Scientist: The target is a cupin domain-containing protein from Gulosibacter, possibly just one domain of it: MFEHPSVPAIQGTTATTHHKAADLPVPRELVPSEHAPSDGCEAGVTELGEFAGCEYGIWEMSTGVMHDTEAEELFVVLEGSATVEFLEPRSASIEIAPGSVVTFAAGTKTRWTVHSERLRKVYLAP

The starting binder is a 124-residue nanobody: QVQLQESGGGLVQPGGSLRLSCAASGFISDMSILSWVRQAPGEGREWVSGIRVFDGETDYADSVKGRFTIARDNVKNTLYLLMDSLKSDDTAVYYCAKSHGLYSMNSLAFVSSWGQGTQVTVSS

Co-folded model of the target and the binder:
Amino acid sequence: MFEHPSVPAIQGTTATTHHKAADLPVPRELVPSEHAPSDGCEAGVTELGEFAGCEYGIWEMSTGVMHDTEAEELFVVLEGSATVEFLEPRSASIEIAPGSVVTFAAGTKTRWTVHSERLRKVYLAP
Amino acid sequence: QVQLQESGGGLVQPGGSLRLSCAASGFISDMSILSWVRQAPGEGREWVSGIRVFDGETDYADSVKGRFTIARDNVKNTLYLLMDSLKSDDTAVYYCAKSHGLYSMNSLAFVSSWGQGTQVTVSS
């Protein structure tokens, strides 16, 4: 029998974790032309885990323009700047930069224009 | 962590039909793509079909379009592949996969969970 302090086994619970989101690699792929009217923009994701019934991770997009249909999501911008236009339902565009906190309703149609070399966000999605 | 388990594979004659099931246990977010991917002997993995969880949009590889149908039962958390008009070229191990829903439904780069696979054999 092992001599351990009485530390209970962790079963079916969230483990304590730490991620330096600004430093983690985010592999990218070319955004397909039907979503990217401009040349050559890329996007990618590094999934980190699940918390409180939500997926969380890091999303990154290179300089460029793309269209998307958004899932329900909350995100915080870590790096870069972008304009997000809301095409359906229509509303005023937003300018996002580090520290921006944004939520999307599911089904929102957007156009992203990333002005910086890259935009990086931490996201949380049910 | 999502666990995926396929069933429904078997031996079938050319022109026959088969339904594959993939039972998922654990959390699947609305950002997910659920996919069927197959691997024939001696070949790499080939994406077959995908469904985007949040809106149900589907897509298919050209080689199966019109013959295969992907469907999801959200209540049972089960993914299906209905395969009609089967050909010998469809012989493969079929895997269920969960990936982060990026713009290309057919990318395997972001698969976070794979099933164990179920064998489909189409022989004349």

Where does it sit?

Colleague: On strands and neighbouring loops, where acidic side chains mingle with nonpolar ones. All structures and outcomes here are computed predictions, not measurements. Numbering runs sequentially along each chain, without an antibody scheme.

Scientist: Would you expect S104W to destabilise the complex?

Colleague: No, it is likely stabilised. Ser104 in the binder's CDR3 only grazes target Pro32, whereas tryptophan lies against target Val31, Pro32, His35 and Met66. Its broad ring probably covers surface that serine leaves exposed. This becomes the best design so far, on which the next mutant builds.

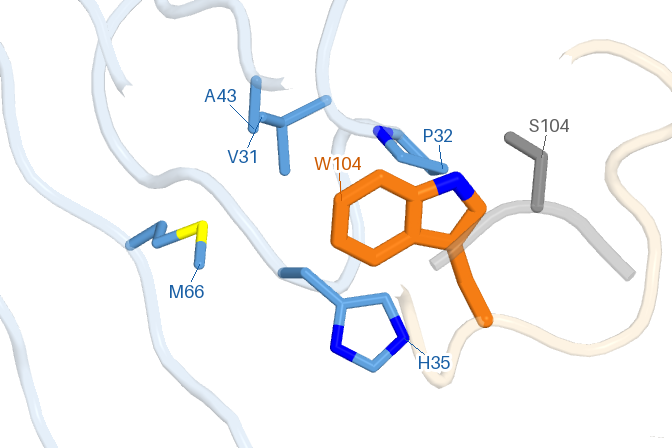
S104W beside target Val31, Pro32, His35 and Met66, with the old side chain gray, the new one orange and target residues blue. Only one of the repeated predictions is pictured each time, with dashes for its possible hydrogen bonds; the text follows the consensus of the predictions, so the two can differ.

Scientist: What is the expected outcome of F110G?

Colleague: Probably diminished binding, so Phe110 stays. This CDR3 ring rests on target Glu29 and Gly44, while glycine hardly reaches Glu29. New contacts elsewhere apparently cannot replace it.

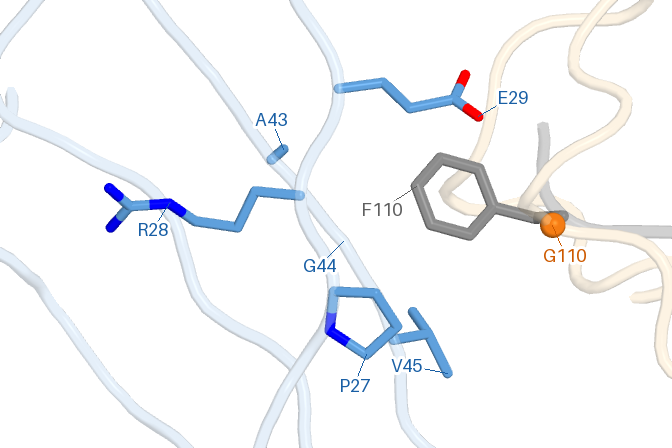
F110G near target Pro27, Glu29 and Gly44.

Scientist: What's M31L/F54S/W104G likely to do to binding?

Colleague: Likely diminish it. In CDR1, Leu31 keeps methionine's contacts with target Tyr123 and Ala125 but loses Glu73. Binder positions 54 and 104 lose their rings and all steady contact, and the pose shifts. The mutant is dropped, with no single mutation clearly to blame.

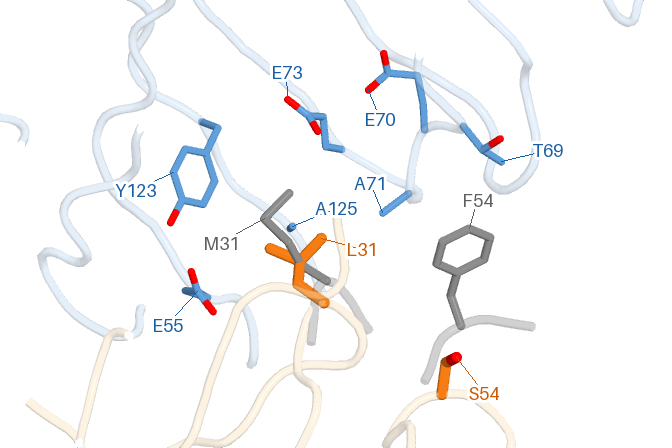
M31L and F54S near target Glu70, Ala71, Glu73, Tyr123 and Ala125.

Scientist: Is F54S alone an upgrade?

Colleague: No, a predicted downgrade. Phe54 in CDR2 covers target Glu70, Ala71, Ala106 and Gly107, and serine holds none of them. The ring seems to matter in its own right, and it stays.

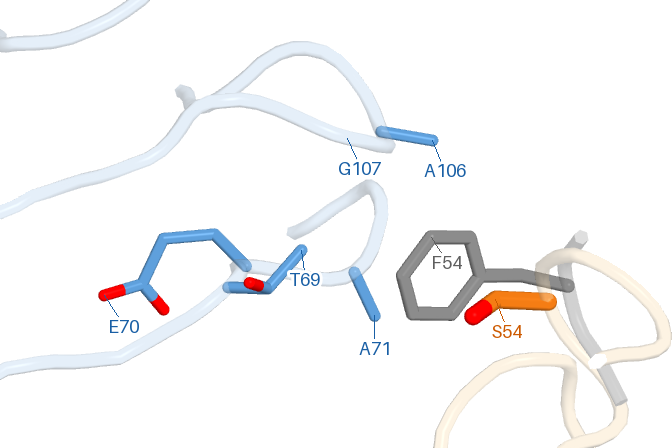
F54S near target Glu70, Ala71, Ala106 and Gly107.

Scientist: Would you expect S29D to destabilise the complex?

Colleague: Yes, likely severely, so it is rejected. Ser29 in CDR1 sits against target Glu55 and hydrogen-bonds to it. With aspartate, the binder cannot be placed reliably. A plausible cause is that a hydrogen-bond donor gives way to a negative charge facing another.

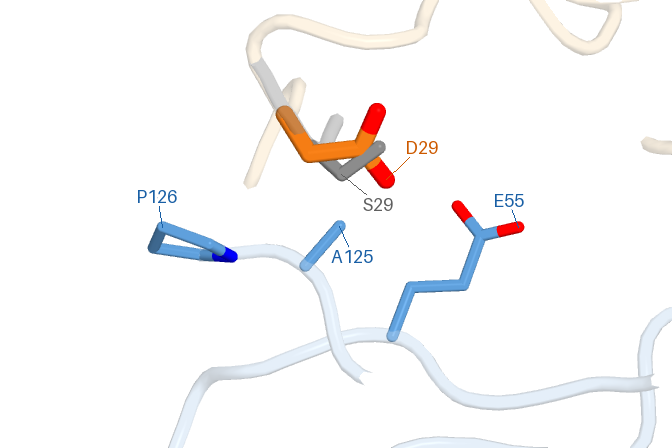
S29D near target Glu55, Ala125 and Pro126.

Scientist: What is the expected outcome of G101K/Y103F?

Colleague: Probably improved binding. Gly101 in CDR3 has no lasting contact, but lysine forms a salt bridge with target Asp68 and a hydrogen bond to the Thr69 backbone. Binder Tyr103 leans on that same Asp68; phenylalanine instead meets target Val31, Ala43 and Met66, with a backbone hydrogen bond to His35. A cation for the acid and a nonpolar ring for nonpolar neighbours both make sense, though their effects aren't separated. Both join the best design so far.

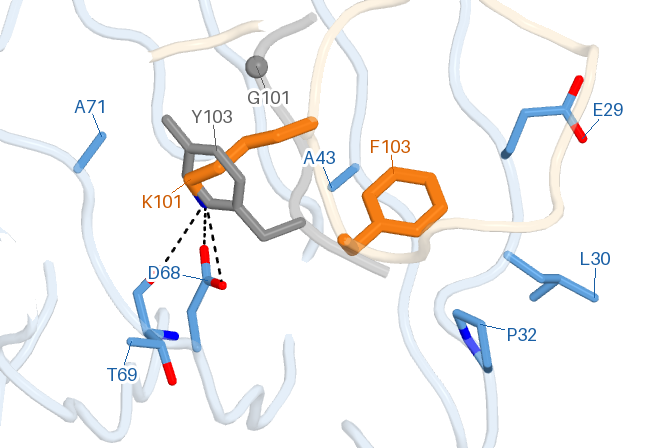
G101K and Y103F near target Pro32, Ala43, Asp68 and Thr69.

Scientist: What's D55N likely to do to binding?

Colleague: Likely diminish it, so the binder keeps Asp55 in CDR2. Neither side chain steadily touches the target. Binder Phe103 loses its hydrogen bond to target His35, but local contacts don't explain the result.

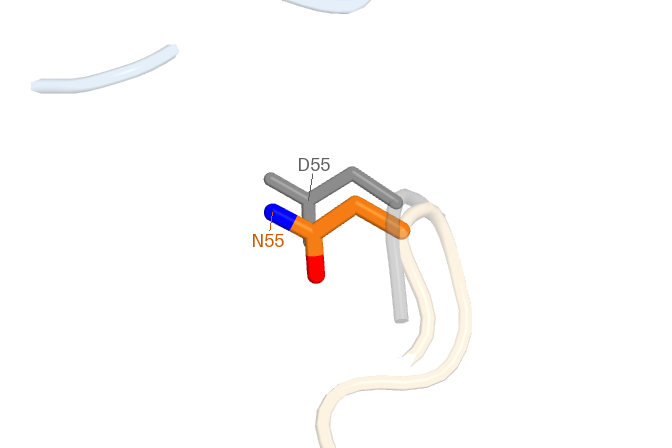
D55N, with no target residue close enough to be drawn.

Scientist: Is K98E an upgrade?

Colleague: No, a predicted downgrade. Lys98 in CDR3 makes a salt bridge with target Glu47, while glutamate finds no partner. Reversing the charge presumably turns attraction into repulsion, and lysine stays.

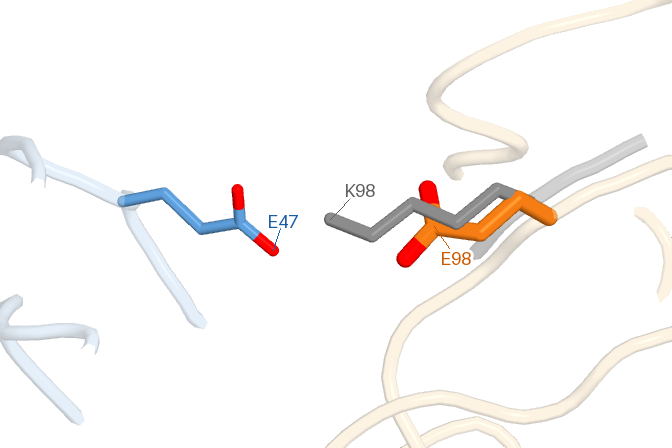
K98E near target Glu47.

Scientist: Would you expect M31L/R52L to destabilise the complex?

Colleague: Yes, it is likely destabilised, and neither is kept. Binder Leu31 retains target Tyr123 and Ala125 but trades Glu73 for Glu55. In CDR2, Arg52 just brushes target Thr69, and leucine loses even that. The cost could lie in losing methionine's flexibility, arginine's charge near an acidic surface, or both.

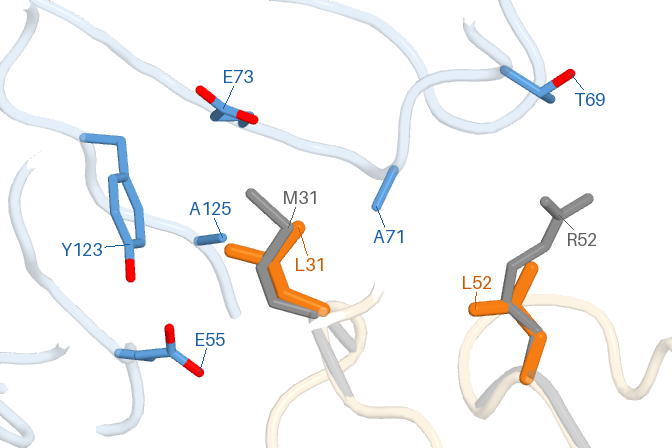
M31L and R52L near target Glu55, Thr69, Glu73 and Tyr123.

Scientist: What is the expected outcome of L102A/N106Y/L108P?

Colleague: Probably improved binding, making this the best design so far. All three lie in CDR3. Ala102 keeps leucine's contact with target Val45 but gives up Gly44, and binder Phe103 now lies on both, leaving target Val31 and His35. Perhaps alanine makes room for the ring. Binder Tyr106 gains only a glancing contact with target Glu34, and position 108 has no steady contact before or after, so the credit remains shared.

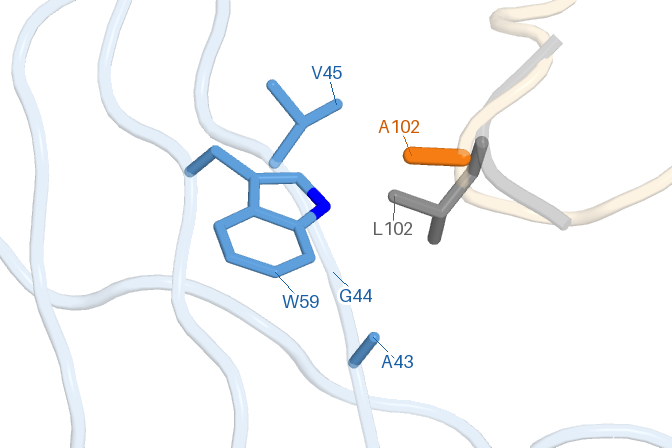
L102A near target Ala43, Gly44, Val45 and Trp59.

Scientist: What's F27Y/D30R likely to do to binding?

Colleague: Likely diminish it, so both are discarded. In CDR1, Tyr27 keeps phenylalanine's packing and adds hydrogen bonds to the target backbone at Gly53 and Glu55. Binder Arg30 keeps aspartate's backbone bond to target Pro126 and adds a salt bridge to Glu72. However, binder Met31 loses target Ala71 and Glu73, and binder Ala102 loses target Val45. The new polar bonds may not repay that lost packing.

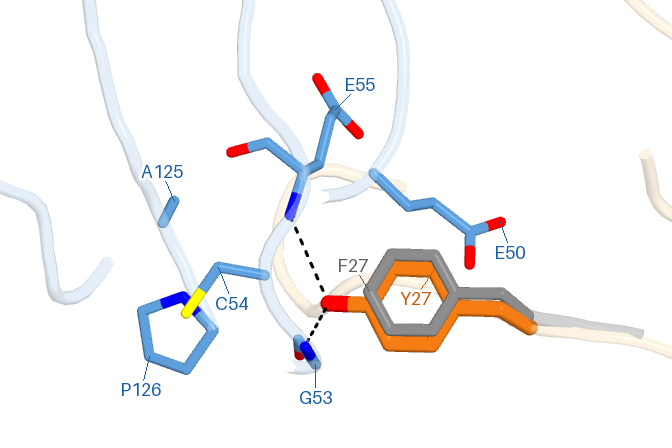
F27Y near target Glu50, Gly53, Cys54 and Glu55.

Scientist: Is R52Y/F54Y/S107A an upgrade?

Colleague: No, a large predicted downgrade, and none is kept. Binder Tyr52 merely skims target Ala71. Binder Tyr54 meets target Ala106 instead of phenylalanine's Thr69, Glu70 and Ala71. In CDR3, Ala107 lacks the hydroxyl that bonds serine to target Glu29. The pose also shifts, so the damage is hard to apportion.

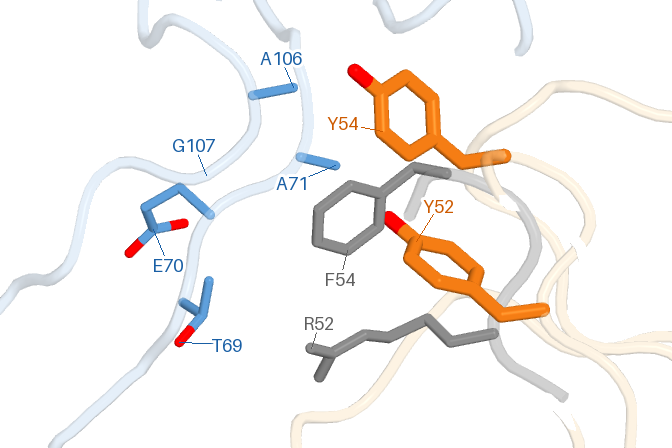
R52Y and F54Y near target Thr69, Glu70, Ala71 and Ala106.

Scientist: Would you expect S29Y/K98I/F103P to destabilise the complex?

Colleague: Yes, likely greatly, so it is set aside. No dependable pose emerges to show new contacts. Tyrosine may crowd target Glu55 where serine fits, isoleucine cannot form a salt bridge with target Glu47, and proline removes the ring lying on target Gly44 and Val45.

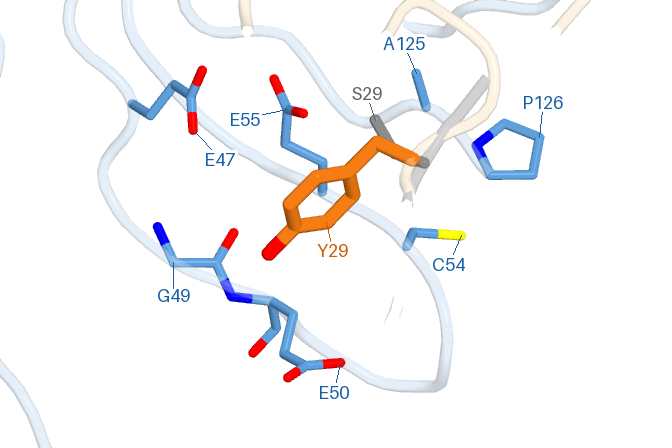
S29Y, laid onto the earlier design's pose, near target Glu50, Cys54 and Glu55.

Scientist: What is the expected outcome of K101F/A102L?

Colleague: Probably diminished binding, so the best design so far stands. Binder Phe101 loses lysine's bonds to target Asp68 and Thr69 with no steady replacement. Restoring binder Leu102 swaps target Val45 for Gly44. This fits a useful role for the lysine without isolating it.

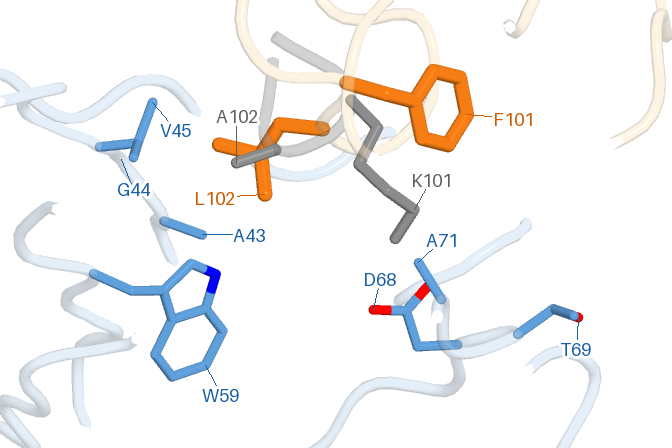
K101F and A102L near target Gly44, Val45, Asp68 and Thr69.

Scientist: What's M31E/K98S/Y106G likely to do to binding?

Colleague: Likely diminish it sharply. The mutant has no trustworthy placement and is dropped. Binder Met31 nestles among target Glu55, Ala71, Glu73, Tyr123 and Ala125, where glutamate would probably be repelled. Serine also forfeits the salt bridge to target Glu47, while glycine removes a ring that scarcely reaches target Glu34.

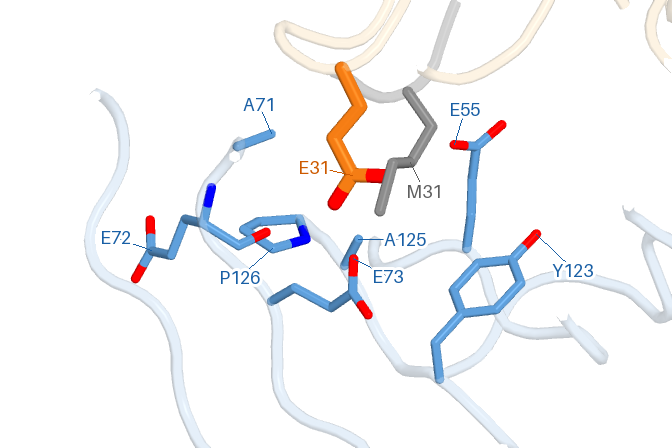
M31E near target Glu55, Glu73, Tyr123 and Ala125.

Scientist: Is K101S/F110Q an upgrade?

Colleague: No, a steep predicted downgrade, and neither is retained. Binder Ser101 loses the links to target Asp68 and Thr69. Binder Gln110 hydrogen-bonds to the backbone of target Pro27, replacing phenylalanine's packing on Pro27 and Glu29. That seems poor compensation for a salt bridge and a ring.

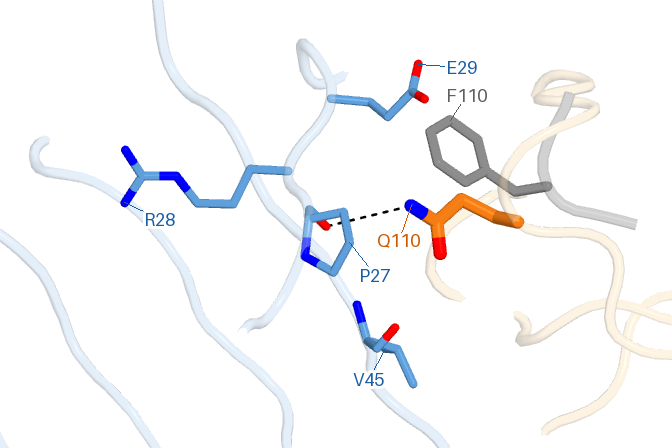
F110Q near target Pro27, Arg28 and Glu29.

Scientist: Would you expect D30P to destabilise the complex?

Colleague: Yes, it is likely destabilised, so binder Asp30 stays. Proline still touches target Pro126, but the hydrogen bond between their backbones disappears. Proline lacks the amide hydrogen that aspartate and arginine both offer, which probably explains the loss.

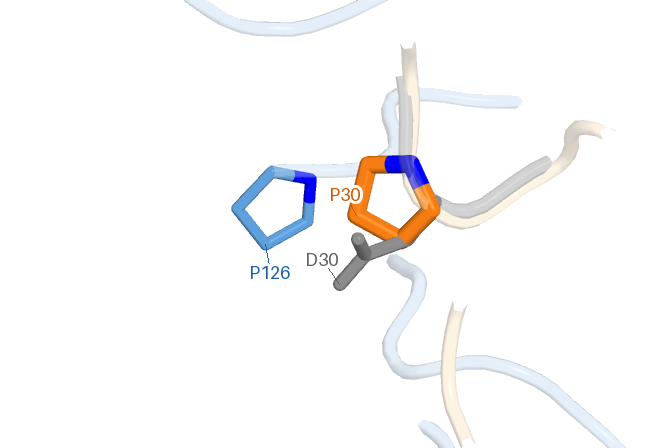
D30P near target Pro126.

Scientist: Which design comes out best overall?

Colleague: The one carrying G101K/L102A/Y103F/S104W/N106Y/L108P, all in CDR3. It is predicted to bind far better than the start, with a confidently modelled interface: QVQLQESGGGLVQPGGSLRLSCAASGFISDMSILSWVRQAPGEGREWVSGIRVFDGETDYADSVKGRFTIARDNVKNTLYLLMDSLKSDDTAVYYCAKSHKAFWMYSPAFVSSWGQGTQVTVSS

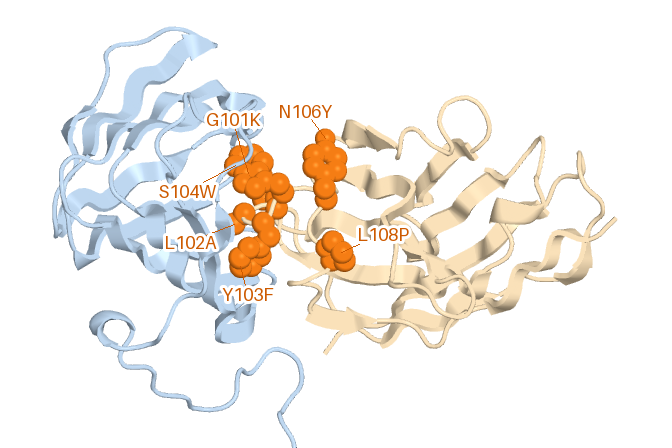
The final complex, with the target pale blue, the binder pale orange and side chains that differ from the start as orange spheres.

Scientist: So what does this target want from a binder?

Colleague: The predictions favor positive charges and hydrogen-bond donors placed at particular target acids. Binder Lys98 pairs with target Glu47, and Lys101 with target Asp68. Binder Ser29 and His100 bond to target Glu55, and Ser107 to target Glu29.

They also favor aromatic packing from binder Trp104, on the patch around target Pro32, and from phenylalanines at binder positions 54 and 110. Binder Phe27, Phe103, flexible Met31 and small Ala102 complete the surface, though their support comes from combined mutations. Binder position 30 should keep its backbone amide hydrogen.

They disfavor acids at binder positions 29, 98 and probably 31, proline at 30, and stripping away the rings. Even extra hydrogen bonds or a salt bridge may not help when existing packing is lost.